# Side-chain substitutions in a nanobody against a cupin protein

The target was a bacterial Cupin 2 conserved barrel domain-containing protein.

Target sequence: MREQKENMPVAMEQPGFKLLSPGAWGGMVVEYCECTERIDLGPMMEGLPDDKCPCPHWGYMLKGALHLQYADGTEEVIKDGDLYYMPEGHTGWFEPRSAMIIFSPEAEQKVVAEHIAKKMQG

Starting nanobody, numbered sequentially like the target: EVQLVESGGGLVQPGGSLRLSCTTSTSLRSFALLGWYRQAPGKQRELVASIGYYDVTNYADSMKGRFTISRDNARNTVFLEMNNLTTEDTAVYYCNAKENIFSPGGDDYWGQGTQVTVSS

Folding the sequences together gives this model.
Amino acid sequence: MREQKENMPVAMEQPGFKLLSPGAWGGMVVEYCECTERIDLGPMMEGLPDDKCPCPHWGYMLKGALHLQYADGTEEVIKDGDLYYMPEGHTGWFEPRSAMIIFSPEAEQKVVAEHIAKKMQG
Amino acid sequence: EVQLVESGGGLVQPGGSLRLSCTTSTSLRSFALLGWYRQAPGKQRELVASIGYYDVTNYADSMKGRFTISRDNARNTVFLEMNNLTTEDTAVYYCNAKENIFSPGGDDYWGQGTQVTVSS
């Protein structure tokens, strides 16, 4: 299976942030993430264990950079051209004009999506 | 300007069913969370059901198994199917949309509400 960016459904669109996804392929949620502005992941992660994302991610950084902080205090920058593995227990922020391809296990991604929905309710 | 318009309310007998609709003026995909709330006379507004990205749903405990939230992105419409209604379900039902995932608890949009009356 394959898909071009232009044909991917919009999963979410927010000011300065766009997420495209055809859904899950082979048990992995496939996402194309674009940020035009600095996007802080912290508020979204608040309330998860250690206020960090429990979902691991694999993928490729197309442009810009993602600055990561892990629960153990380790820091990492994923920048354009990087193939990456982002283990569980991360938070961070995107630089403006960033884009990345993300593959995430379906079950763990659903936990994060459910958390976000509950947090948005207040 | 974002507008939410509810419809489908009315008078129904106990044990009956209703389907509420909420049509938005913009794409449903631009909202991080869509939901139905209700307010009975003399009570606080309470969550009924919500639907987030990837169609993740949440229901208030008292509504589980009786109510179903869904959406049709092509028609910019969110639905609430209500089954096995009782007089305790009598309330004004409101559609709600929350836009900003990165500032939870920020501004949201509300419809004007649709009355549901369950009466024997």

All structures and binding changes here are computational predictions, not experimental observations.

## CDR1 and the target's strand and helix

In the first trial, R29->S in the binder's CDR1 had a strongly positive predicted effect. Serine gave up arginine's hydrogen bond to the backbone of target V10 but kept the packing on V10 and the backbone pairing with E13. Binder Y53 gained contacts with target A11 and Q14, so the shorter side chain may have let neighboring loops settle. This design became the baseline.

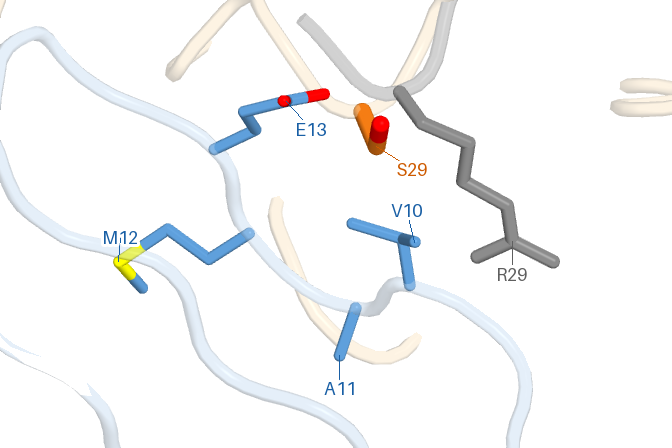
R29->S beside target V10, A11 and E13, with the old side chain gray, the new one orange and target residues blue. Throughout, dashed lines are the polar contacts of just the one model drawn; some don't hold up in repeat predictions, and the text doesn't count them.

L33->T, also in CDR1, sent computed binding sharply down. Leucine had lain against A117, M120 and Q121 of a target helix, whereas threonine reached only M120. The smaller, more polar residue probably covered this surface poorly, and the baseline kept leucine.

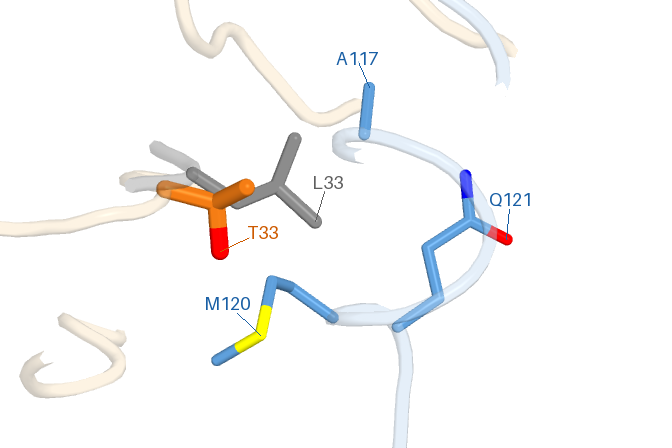
L33->T near target A117, M120 and Q121.

## CDR2 and CDR3 around target Q14

Together, Y53->F and Y54->V in CDR2 and N100->V in CDR3 were predicted to be very harmful. The tyrosines had supplied packing and hydrogen bonds, Y53 to target Q14 and Y54 to E31, and neither replacement side chain could form such bonds. The variant could not be placed reliably, however, and no single substitution could be blamed.

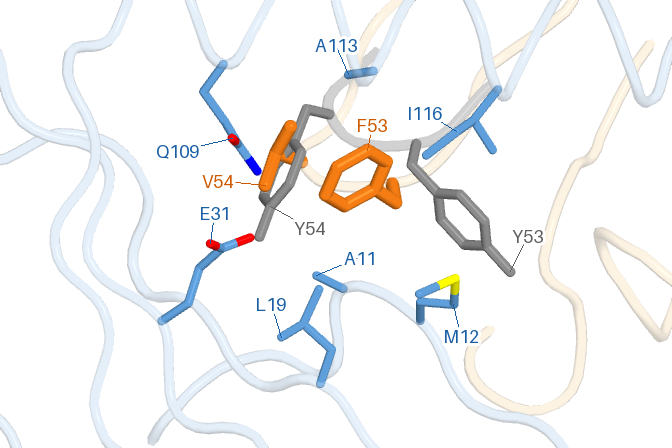
Y53->F and Y54->V with target A11, M12, E31 and Q109.

N100->I alone was computed to be highly unfavorable. Asparagine had only grazed the target, while isoleucine packed against M12, E13 and Q14. Yet binder Y53 and I101 lost their hydrogen bonds to Q14, suggesting that the added packing came at the expense of more valuable interactions.

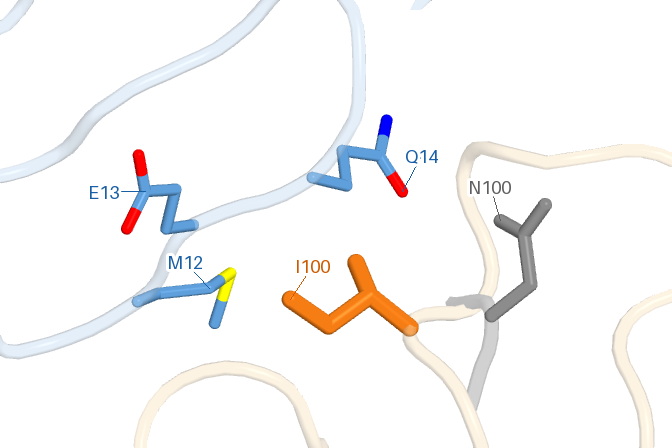
N100->I beside target M12, E13 and Q14.

The predicted effect of combining S30->Y, Y54->H and E99->T, one in each CDR, was negative. Binder positions 30 and 99 kept their backbone hydrogen bonds to target Q14. Histidine still bonded to E31 but exchanged tyrosine's packing on A11, S21 and Q109 for V29 and E31. Binder Y53 also traded its Q14 bond for others, so the cause remained unresolved.

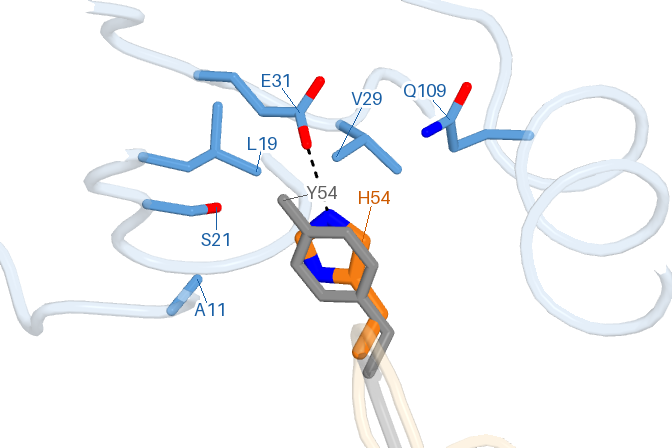
Y54->H among target A11, S21, V29 and E31.

## The helix face at target A117 to Q121

With L33->E, computed binding fell steeply. Glutamate retained only Q121 of leucine's target partners, the nanobody shifted, and binder S30, Y37 and L47 lost contacts. A carboxylate was probably a poor match for the nonpolar A117 and M120.

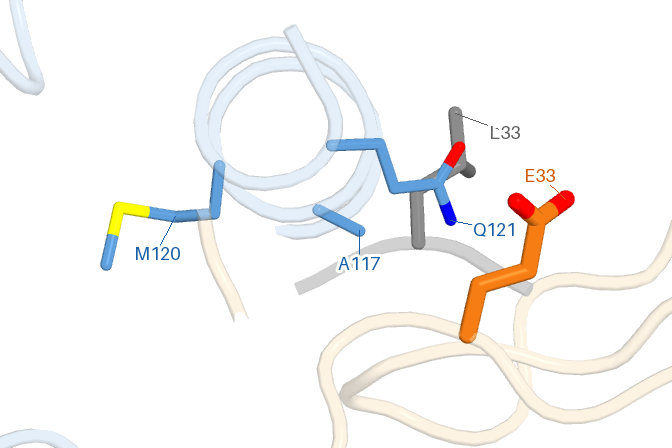
L33->E facing target A117, M120 and Q121.

N58->L in CDR2 was predicted to be helpful. Asparagine had made no consistent contact, but leucine packed on target A117, K118 and Q121. Lysine and glutamine have hydrocarbon stems beneath their polar tips, which plausibly offered leucine a surface to rest on. The baseline now carried S29 and L58.

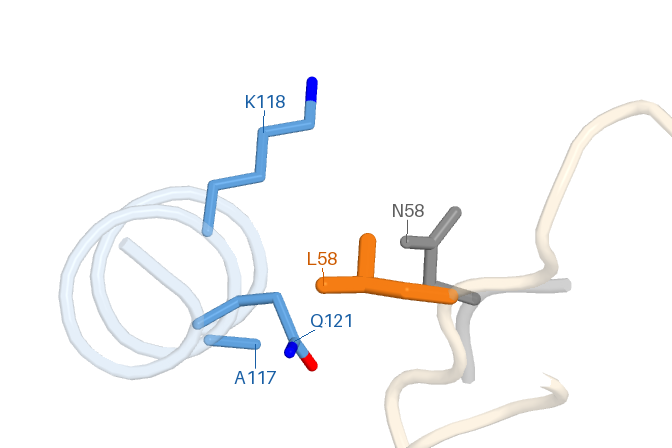
N58->L near target A117, K118 and Q121.

## Loop positions near target V10 to P15

S29->V was predicted to be harmless, though no help. Valine preserved the contacts with target V10 and E13 and added packing on A11. Either compact residue apparently suited the site, and serine stayed.

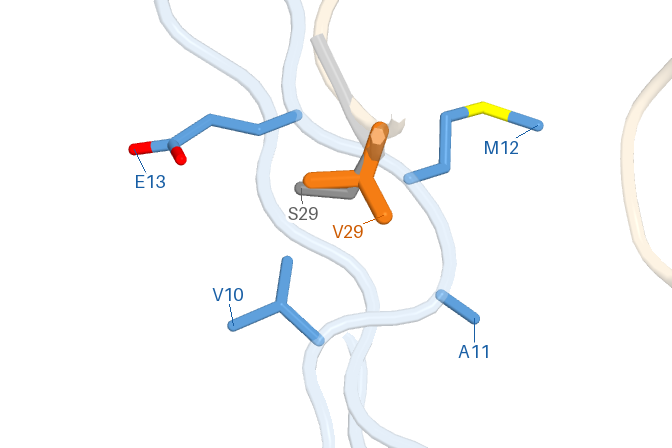
S29->V beside target V10, A11 and E13.

Computed binding barely moved with N100->L, which was not adopted. Leucine touched target P15 without the hydrogen-bond losses seen with isoleucine. Because isoleucine branches right beside the backbone and leucine farther out, shape probably mattered more here than hydrophobicity.

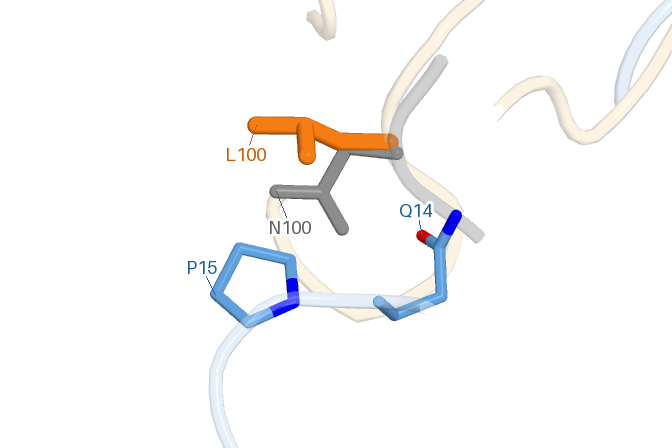
N100->L near target Q14 and P15.

## Binder positions around target M120

L33->I was computed to be unfavorable, although less so than threonine or glutamate had been. Isoleucine touched the same target residues as leucine, A117, M120 and Q121, so the contacts did not explain the drop. Its different branching may have fitted less closely.

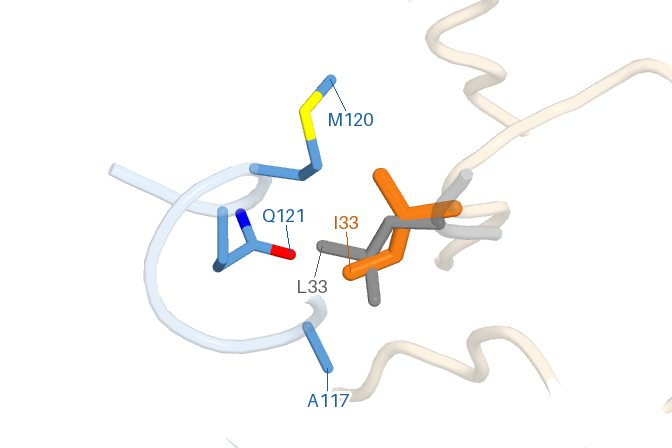
L33->I against target A117, M120 and Q121.

K98->N in CDR3 had a large negative predicted effect. Both residues packed on target M120, but binder Y37 and L58 lost their contacts with Q121, and I101 lost its packing on Q14. Lysine's long side chain may have supported the surrounding interface.

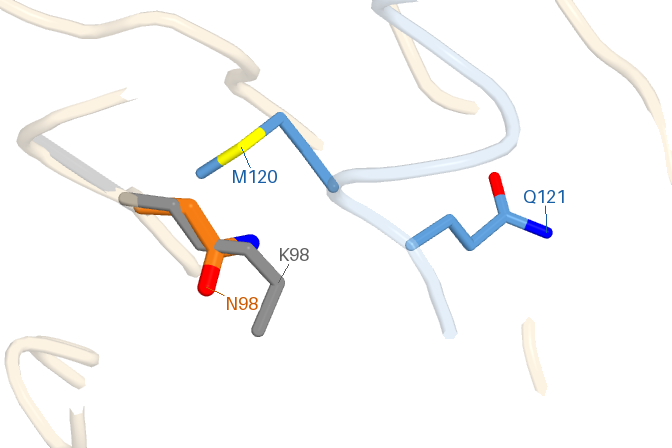
K98->N near target M120 and Q121.

Computed binding went down when S29->R, L33->A and K98->P were combined. Arginine recovered its hydrogen bond to the backbone of target V10, and proline still touched M120, but alanine fell short of Q121. The nanobody shifted, and its Y37 and L47 also lost Q121. The individual contributions could not be separated.

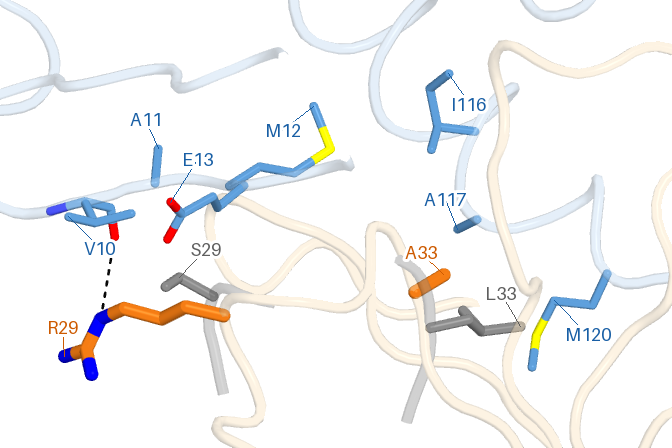
S29->R and L33->A with target V10, E13, A117 and M120.

A trial joining S50->D and L58->G in CDR2 with K98->T was predicted to be severely harmful. In the baseline, S50 hydrogen-bonded to target Q121, L58 packed along the same helix and K98 touched M120. Glycine removed a packing side chain and aspartate introduced a charge, but with no dependable model of the complex these were only possible causes. The baseline remained unchanged.

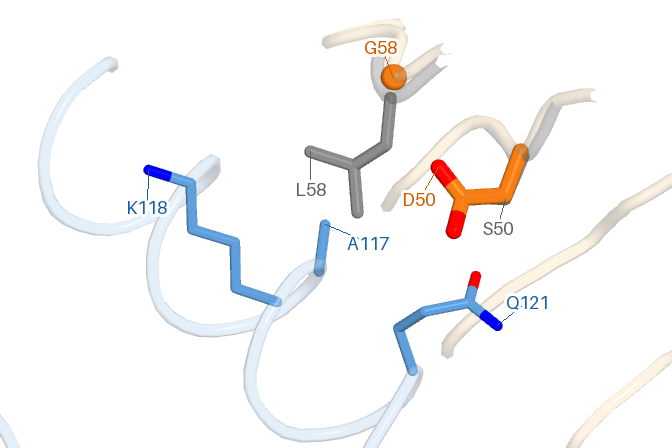
L58->G and S50->D near target A117, K118 and Q121, with the variant laid onto the earlier design's pose.

## CDR3 between target E46 and M120

The CDR3 substitutions E99->Q, P104->R and G106->P were together computed to be favorable. P104 had scarcely met the target, whereas arginine formed a salt bridge with E46 in a target loop. Proline at 106 packed on M120, where glycine had made no stable contact, and may have stiffened CDR3. Binder position 99 lost its backbone hydrogen bond to target Q14 as N100 gained one. All three entered the baseline, with the credit belonging to the set.

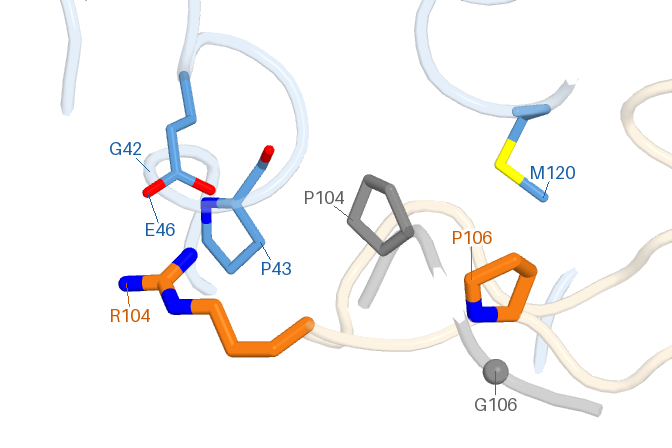
P104->R and G106->P with target P43, E46 and M120, with the old binder laid onto the new pose.

For K98->L, the predicted effect was negative. Leucine still packed on target M120, but the salt bridge from binder R104 to E46 disappeared, and the Q14 backbone bond moved from N100 back to Q99. As with asparagine, the losses lay elsewhere, suggesting that lysine helped organize CDR3. It was retained.

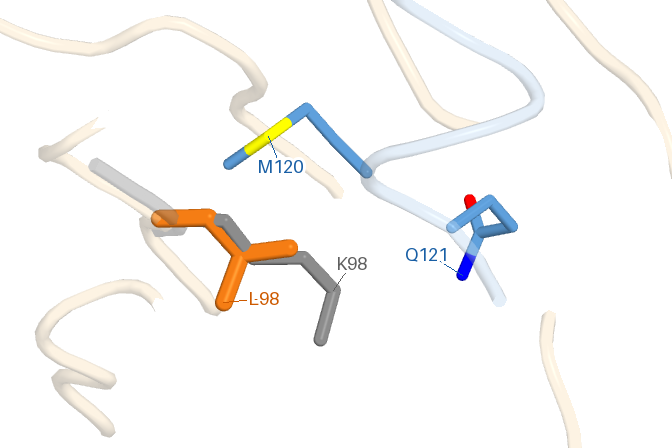
K98->L near target M120 and Q121.

## The loops over target V10 to Q14

S29->N, Y53->N and I101->Y together drove computed binding far down. N29 added contacts with target V10 and A11, but N53 only brushed the surface where tyrosine had packed and bonded to Q14. In CDR3, Y101 kept Q14 while losing isoleucine's packing on M12, M44 and M120. Reduced nonpolar contact was a plausible cause, though no substitution was isolated.

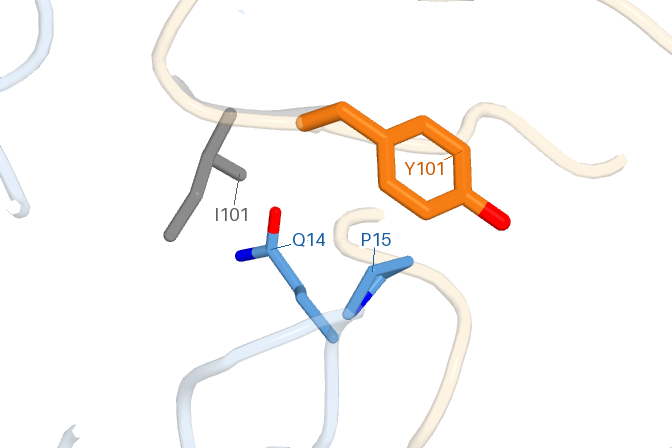
I101->Y beside target Q14 and P15, with the old binder laid onto the new pose.

The combination of S29->D, Y53->G and V56->R was computed to be strongly unfavorable. It removed the ring that had covered target A11 and M12, and put a long, charged residue where binder V56 had packed on A113 and E114. No trustworthy binding arrangement emerged to show which mattered.

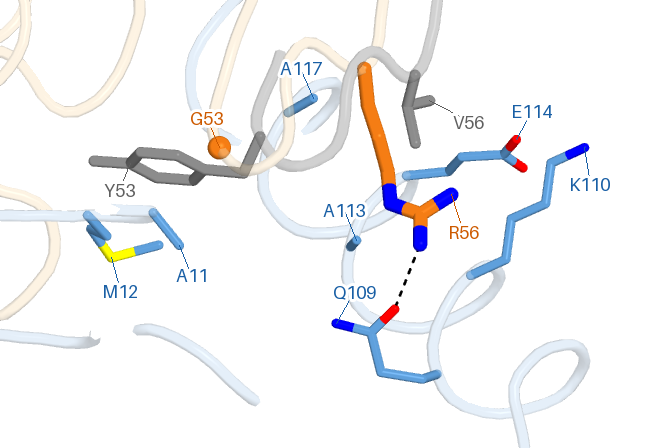
V56->R and Y53->G with target A11, M12, A113 and E114.

Tried on the current baseline, S29->V had an essentially neutral predicted effect. Valine again added packing on target A11 while keeping V10 and E13, and serine again stayed.

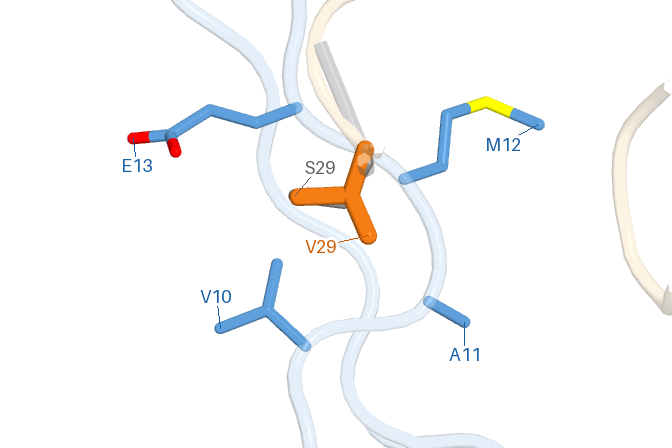
S29->V alongside target V10, A11 and E13.

## What the target wants from a binder

The best design carried R29->S, N58->L, E99->Q, P104->R and G106->P. Its interface was modelled with confidence, and its predicted binding was far better than that of the starting nanobody.

Final sequence: EVQLVESGGGLVQPGGSLRLSCTTSTSLSSFALLGWYRQAPGKQRELVASIGYYDVTLYADSMKGRFTISRDNARNTVFLEMNNLTTEDTAVYYCNAKQNIFSRGPDDYWGQGTQVTVSS

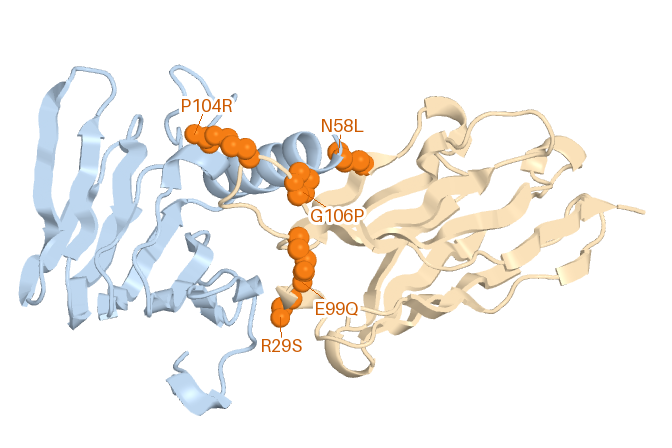
The final complex, with the target pale blue, the binder pale orange and side chains that differ from the start as orange spheres.

Along the target helix, the predictions favor leucine at binder positions 33 and 58, lysine at 98 against M120, and hydrogen bonds from Y37 and S50 to Q121. Near target V10, they favor a compact serine or valine at binder position 29.

Target Q14 is a hub for hydrogen bonds, from binder Y53 and the backbones of S30, N100 and I101. Around it, the favored design uses the rings of Y53 and Y54 over target A11, with Y54 bonded to E31, and the nonpolar I101 and F102 against M44. These tyrosines and I101 were changed only in combinations, and F102 was never varied. Binder R104 opposite target E46 and P106 against M120 are favored as a set with Q99.

The predictions argue against polar, charged or beta-branched replacements for binder L33, asparagine or leucine at 98, and isoleucine at 100. They also discourage extra packing that costs the existing hydrogen bonds to target Q14.